Substitutions in an antibody Fv against the ribonuclease E S1 domain

The target is the S1 motif domain of Mycobacterium tuberculosis ribonuclease E.

Target sequence: GNIYLGIVQNVLPSMEAAFVDIGRGRNGVLYAGEVNWDAAGLGGADRKIEQALKPGDYVVVQVSKDPVGHKGARLTTQ

Starting Fv, with heavy chain (HC) and light chain (LC) each numbered sequentially: VH: QVKLVESGGGVVQPGRSLRLSCEASGFTDEEYTIHWVRQAPGKGLEWVAVINADGDRKYYADSVKGRFTISRDNSKNTVFMQMDSLRAEDTAVYYCHRLTLEDDELMEYWGQGTLVTVSS VL: DIQMTQSPSTLSASVGDRVTITCRASQSISTYVAWYQQKAGKAPKLLIYKASTLQSGVPSRFSGSGSETDFTLTISSLQPDDVATYYCQQESDYPYTFGQGTKVEIK

Predicted starting complex, target first:
């Protein structure tokens, strides 16, 4: 899918997910399983979404699944 | 219409094992987390463990690490917690807590709880 | 582990009173705090996440505030339906520890 420079809006550690504004009116969702941990410089027990991203961060993301119905796009940093 | 049901609780002696199940029905979400939260009789809440939808991200409280193992079945509708080397302090109601995202909002669901009693 | 020190342990107030429950983290946890309500014999219910975000379906008399180490749950006008035990939970680092709980009663 398309690549965007997004802005992290929320981080939800218990869901292992972050909402990212990609400029399309609805946030995309980045799950911990879709994070490139090596690029984030995180290993082992530090591989947590709240360690990789903070609200306000800029992040380059790619759409891995387009929005469907009421669900925003699924994103990846892989 | 969605439902979470815990099962597998019971009375066992210290050192024995039990396997808890958390069965989900009516959910369509592909991504979620399942947390086990326990509550000893008359006491507060204690977080125990978490597993993600794919089953590849798991974390445990230090008090149960090495003794409890969280896993999931092939259908992805049931999460298990194998509890080995049970101790008296593991006596609690065990709740299954499901988190998911709908329309950019966090949604939560709890089961009814299943009682585990570890007693001589 | 991050400790969550909750106060008071028990709170007795009249219908219509403003009720405030506090929770202090042993280290900075940004805004990664959730508040739960638990009625006797029931599973807990999420009220607030991210310190101040009201869960869908929760009455607007509930609010949360705070950041870093000090957090507050406020009930602007206590109702009989609010008799319950309230817990804060940090979600900054595993294990996601709960506070000890605050039992709210109507006098």

All structures and binding outcomes here are computed predictions, with no experimental measurement behind them.

The first design, HC T33N + D103K, uses the starting Fv as its template. HC Thr33 grazes the target's Ser14 and Met15, and HC Asp103 rests against the target's His70. The predicted binding call is a loss. HC Asn33 meets Met15 and HC Lys103 forms a backbone hydrogen bond with His70, but HC His35 loses its packing against the target's Ser14. A lysine may be unwelcome near the target's basic Arg26 and Lys71, though the two substitutions cannot be judged separately.

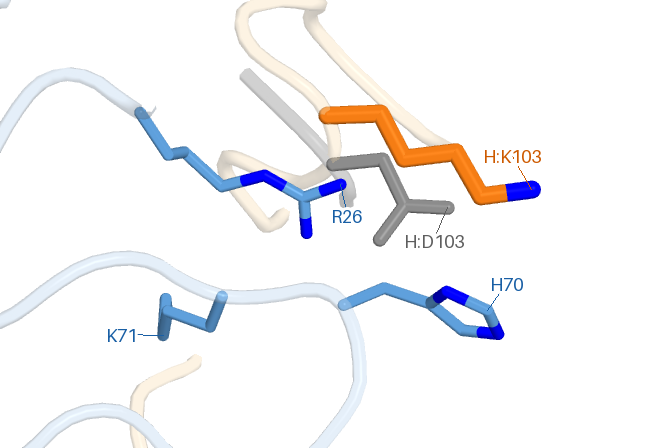
HC D103K near Arg26, His70 and Lys71, with the old side chain gray, the new one orange and target residues blue. In every panel, a dashed line is a polar contact in that particular model; the description keeps to bonds found in a majority of the models.

HC D104I replaces a CDR-H3 aspartate that lies against the target's Asn27. Modelled affinity sinks below that of the template. The isoleucine gives up that contact and only brushes the target's Phe19. A hydrocarbon side chain probably suits this polar loop poorly.

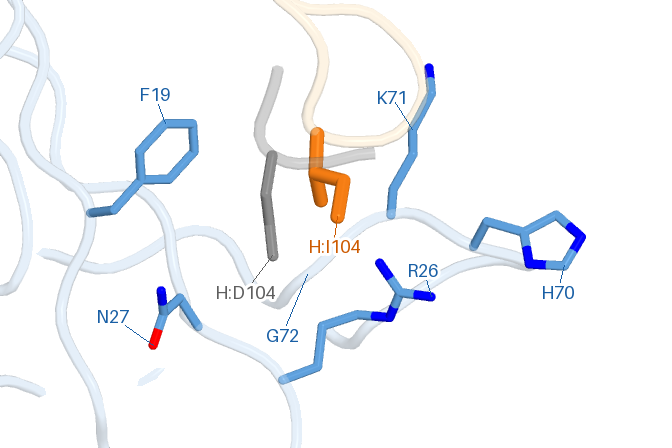
HC D104I with the target's Phe19, Arg26 and Asn27.

In HC T100V + LC Y32H, the original threonine skims the target's Met15, while the tyrosine lies against the target's Pro13 and Glu50. With both replaced, binding is expected to decrease. HC Val100 remains marginal to the interface, and the smaller LC His32 keeps Pro13 but loses Glu50. Either substitution could be responsible.

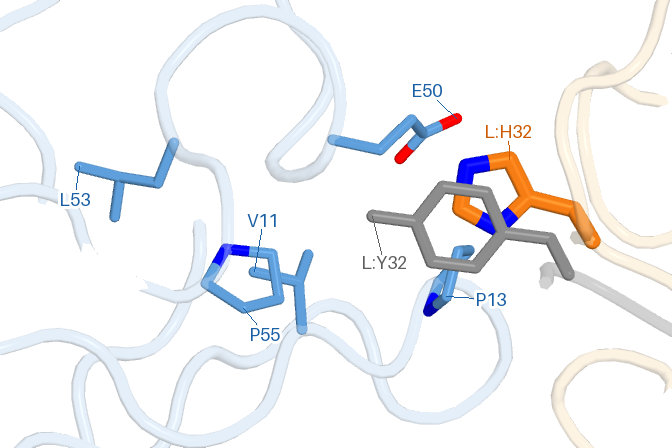
LC Y32H with the target's Pro13 and Glu50.

HC Y32A + LC K50M is built next. HC Tyr32 has no steady contact, whereas LC Lys50 hydrogen-bonds to the target's Asn10 and leans on both it and Leu12. The variant is predicted to be the stronger binder and becomes the template. HC Ala32 makes no steady contact either, and LC Met50 lightly touches the target from Asn10 to Pro13. The contacts offer no clear explanation, although an uncharged side chain may sit more comfortably beside Leu12.

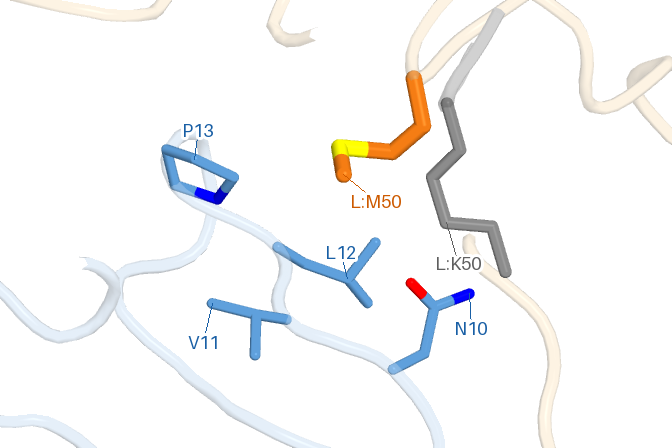
LC K50M with the target's Asn10, Val11, Leu12 and Pro13.

HC D29T + D104S removes two negative charges. In the current template, HC Asp29 forms a salt bridge with the target's Lys71, and HC Asp104 hydrogen-bonds to the backbone and side chain of the target's Asn27. The pair appears detrimental to predicted binding. HC Thr29 hardly reaches Lys71, HC Ser104 keeps only the backbone bond, and HC Asp54 loses a salt bridge to the target's Arg74. Weaker polar pairing with this basic surface is a plausible cause.

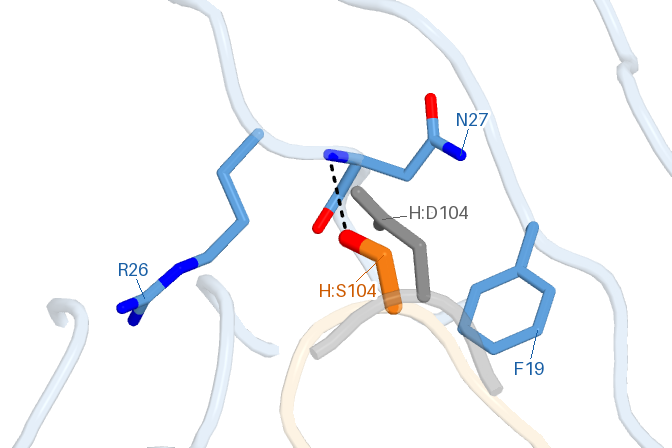
HC D104S with the target's Phe19, Arg26 and Asn27.

HC A53V enlarges a CDR-H2 alanine that makes no lasting contact with the target. The computed call is a gain, and the template now carries HC Val53. The valine reaches the target's Tyr31, which also gains a hydrogen bond from HC Glu31, while HC Asp103 acquires a salt bridge to the target's Arg26. The added methyl groups probably fill empty space beside the aromatic ring.

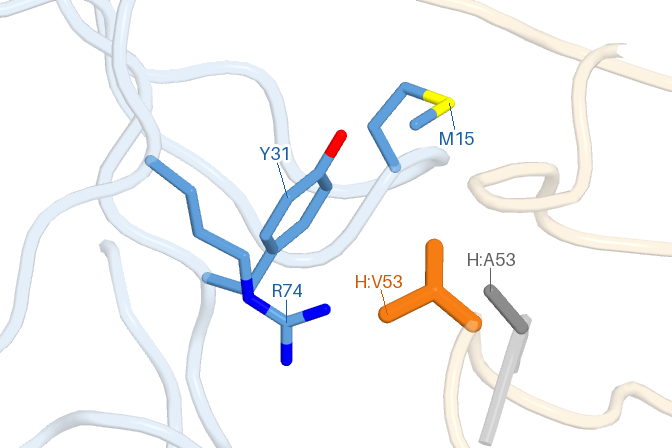
HC A53V with the target's Met15, Tyr31 and Arg74.

HC T33V + LC Y96F takes a hydroxyl from each chain. HC Thr33 now sits against the target's Met15, and LC Tyr96 hydrogen-bonds to the backbone of the target's Pro13. Predicted affinity rises, so both substitutions join the template. HC Val33 keeps the Met15 contact, and LC Phe96 rests on Pro13 without the hydrogen bond. Burying a hydroxyl costs it its water partners, so nonpolar contact may be the better bargain here.

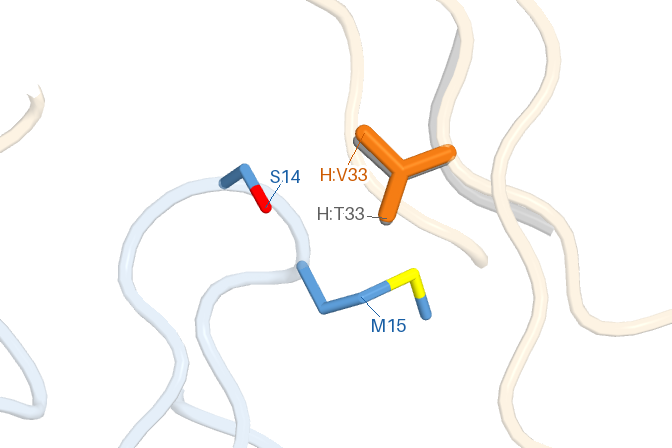
HC T33V with the target's Ser14 and Met15.

HC R57S + D104G shortens two side chains. HC Arg57 forms a salt bridge with the target's Glu16, lies against Ala32 and hydrogen-bonds to the Arg47 backbone, while HC Asp104 engages the target's Arg26 and Asn27. Binding is expected to fall sharply. HC Ser57 offers only a hydrogen bond to Glu16, and HC Gly104 has just glancing contacts. Stripping two polar anchors at once probably accounts for the size of the loss.

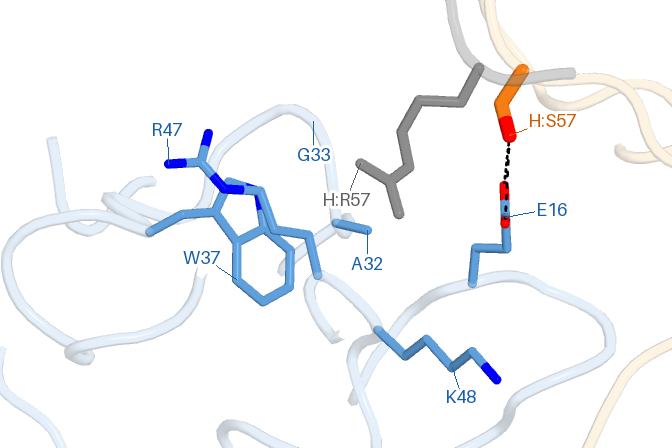
HC R57S with the target's Glu16, Ala32 and Arg47.

HC L106F alters a CDR-H3 leucine that sits against the target's Met15. This variant is modelled as a weaker binder than the template. The phenylalanine touches the target's Leu12 as well as Met15, so the contacts alone do not explain the result. Its rigid ring may fit the space less well.

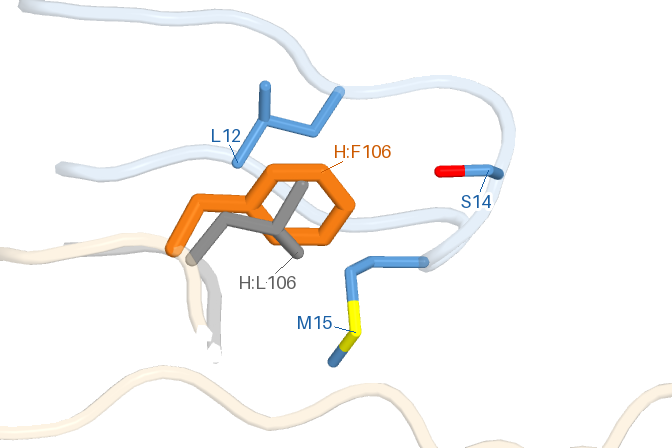
HC L106F with the target's Leu12, Ser14 and Met15.

HC V53I adds a carbon to the valine beside the target's Tyr31. It appears inconsequential for predicted binding, and valine stays. Isoleucine makes the same contact, while HC Glu31 loses its packing against that ring. Valine seems to supply enough bulk already.

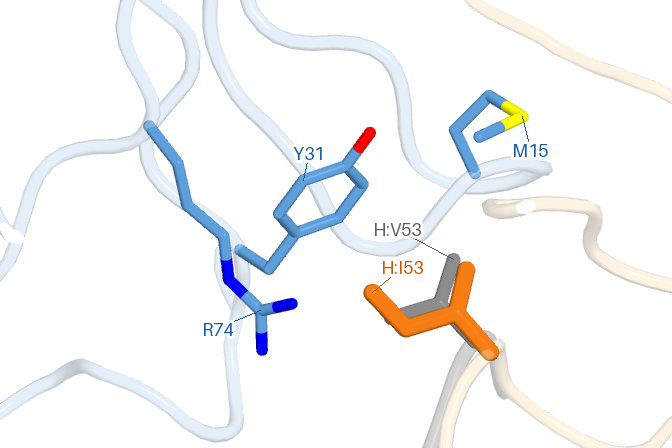
HC V53I with the target's Met15, Tyr31 and Arg74.

HC V33T returns threonine to the position that touches the target's Met15. The predicted call is no change, and the template keeps valine. The similarly shaped threonine holds the same contact. This reversal suggests that the earlier gain from HC T33V + LC Y96F owes more to the LC phenylalanine.

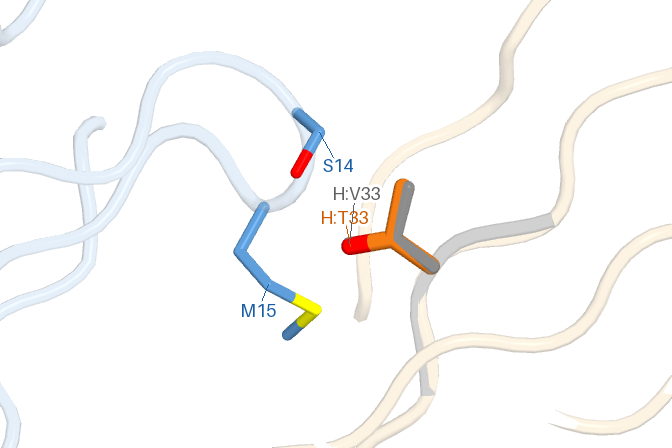
HC V33T with the target's Ser14 and Met15.

HC R57K + D104N makes conservative changes to the arginine that binds the target's Glu16 and Arg47 backbone, and to the aspartate beside the target's Arg26 and Asn27. Computed affinity drops below the template's. HC Asn104 keeps the Asn27 hydrogen bonds and adds one to the target's Gly25 backbone, but loses the charge and the Arg26 contact. HC Lys57 scarcely reaches Glu16. Arginine's length and broad guanidinium group may matter, though the loss could arise at either position.

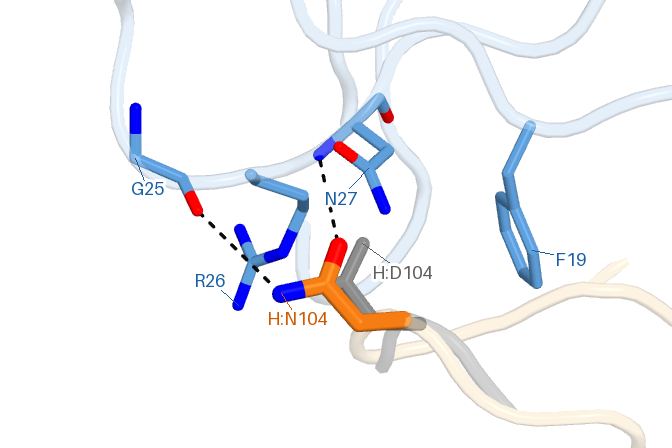
HC D104N with the target's Gly25, Arg26 and Asn27.

HC L101E + E102W changes neighbors in CDR-H3. The leucine nestles among the target's Leu12, Met15, Phe19 and Val29, and the glutamate grazes the target's His70. Binding is expected to stay level, and neither substitution is kept. HC Glu101 gives up Leu12 and Met15 but forms a salt bridge with the target's Arg26, while HC Trp102 lies against His70 and Lys71. The new contacts may offset the lost hydrophobic ones.

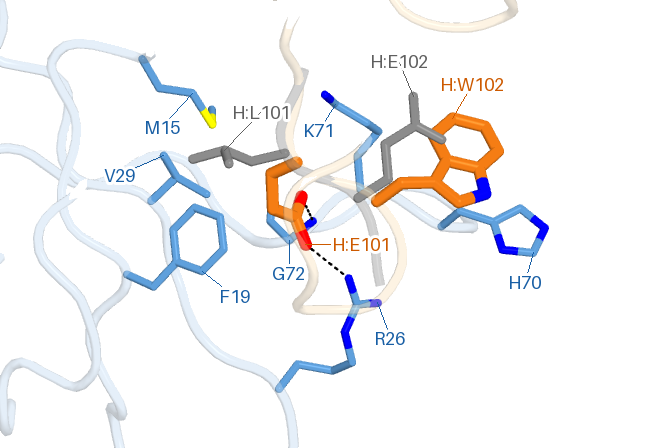
HC L101E + E102W with the target's Met15, Phe19, Arg26, Val29, His70 and Lys71.

HC V53I + LC Y32H revisits the valine on the target's Tyr31 and the tyrosine on the target's Pro13 and Glu50. The variant is predicted to be neither stronger nor weaker, so the template stands. HC Ile53 holds Tyr31, and LC His32 again keeps only Pro13. Since HC V53I is neutral alone, the Glu50 contact seems dispensable in this template.

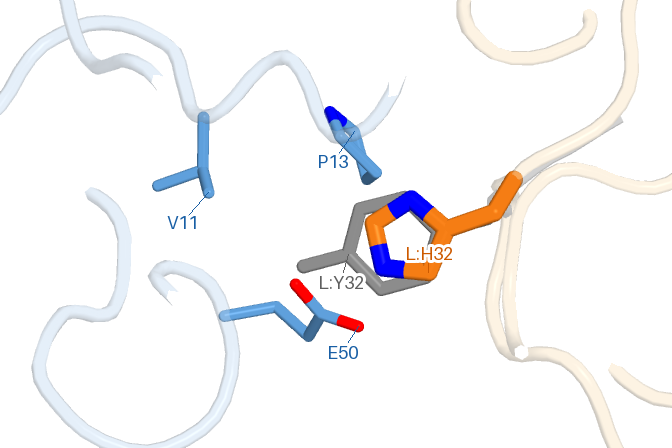
LC Y32H with the target's Val11, Pro13 and Glu50.

HC D103W replaces an aspartate that forms a salt bridge with the target's Arg26 and hydrogen-bonds to the target's His70. It appears to make little difference to modelled binding and is not adopted. Tryptophan loses the salt bridge but preserves the backbone hydrogen bond and the packing with His70. Its broad ring may compensate for the missing charge.

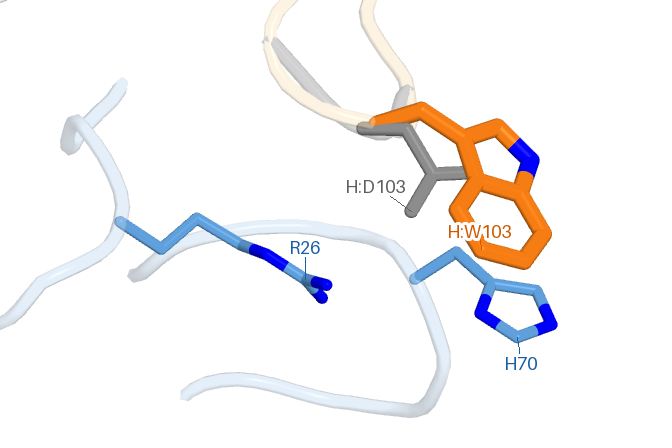
HC D103W with the target's Arg26 and His70.

HC V33M + LC F96L alters the valine on the target's Met15 and the phenylalanine on the target's Pro13. The computed call is a loss. HC Met33 extends to the target's Glu16, but LC Leu96 has no steady contact, and HC His35 loses both its hydrogen bond and its packing with the target's Ser14. The longer methionine, the missing ring or both may disturb the fit around Ser14.

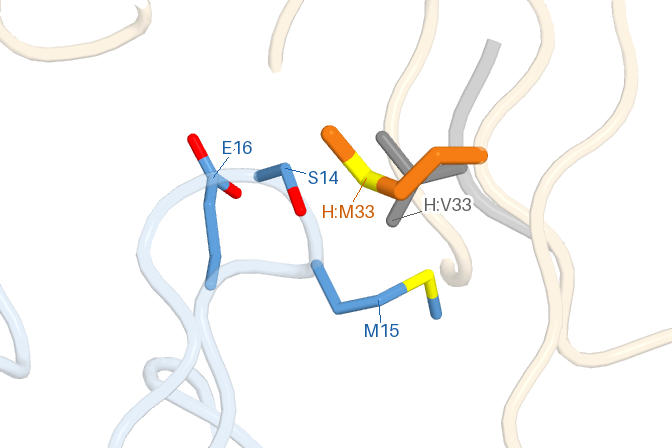
HC V33M with the target's Ser14, Met15 and Glu16.

HC R57K + LC E91S changes the arginine that grips the target's Glu16, Ala32 and Arg47, along with a glutamate that only skims the target's Pro13 and Ser14. Predicted affinity sinks far below the template's. HC Lys57 loses the salt bridge and backbone hydrogen bond, while LC Ser91 remains marginal. HC His35 and HC Leu99 also lose packing against Ser14. Every design lacking HC Arg57 fares worse, which implicates the arginine, although it is never replaced alone.

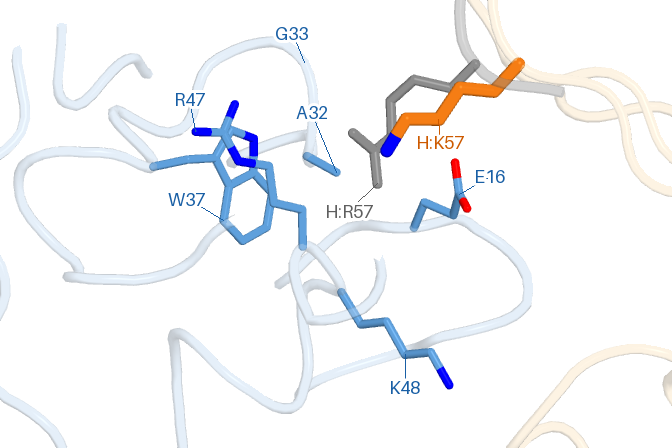
HC R57K with the target's Glu16, Ala32 and Arg47.

HC T100W puts a large ring in place of a threonine that only brushes the target's Met15. Binding is expected to remain about level, and threonine stays. Tryptophan touches Met15 just as lightly, and HC Leu101 loses contact with the target's Leu12. The extra bulk apparently finds no useful surface.

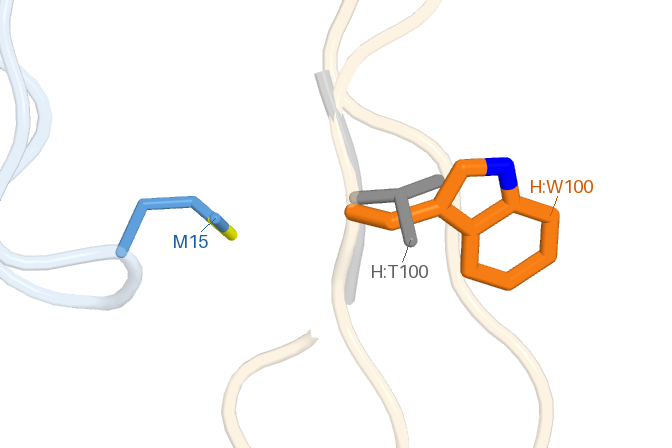
HC T100W with the target's Met15.

The best design overall carries HC Y32A + T33V + A53V and LC K50M + Y96F. It has a confidently modelled interface and is predicted to bind far better than the starting Fv.

Final sequence: VH: QVKLVESGGGVVQPGRSLRLSCEASGFTDEEAVIHWVRQAPGKGLEWVAVINVDGDRKYYADSVKGRFTISRDNSKNTVFMQMDSLRAEDTAVYYCHRLTLEDDELMEYWGQGTLVTVSS VL: DIQMTQSPSTLSASVGDRVTITCRASQSISTYVAWYQQKAGKAPKLLIYMASTLQSGVPSRFSGSGSETDFTLTISSLQPDDVATYYCQQESDYPFTFGQGTKVEIK

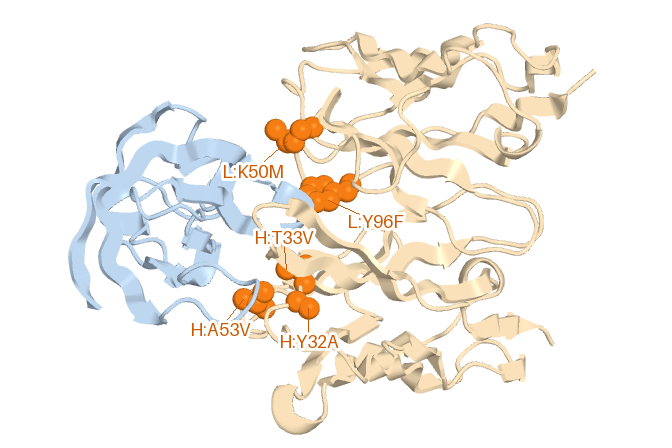
The final complex, with the target pale blue, the binder pale orange and side chains that differ from the start as orange spheres.

The predictions favor well-fitted, largely nonpolar cover over the target's Leu12 to Met15. LC Met50, LC Phe96, HC Leu99, HC Leu101 and HC Leu106 provide it, with HC His35 hydrogen-bonding to the Ser14 backbone. HC position 33 accepts valine or threonine, and valine or isoleucine at HC 53 suits the target's Tyr31.

Around this core, the predictions favor arginine at HC 57 for the target's Glu16 and Arg47 backbone, and aspartate at HC 104 for its Arg26 and Asn27. Acidic residues at HC 29 and 31 complement the target's Lys65, Lys71 and Arg74, while tryptophan is tolerated without benefit at HC 100 and 103. The clearest things to avoid are isoleucine at HC 104 and phenylalanine at HC 106 and, on the evidence of paired substitutions, shortening HC Arg57 or loosening the fit around the target's Ser14.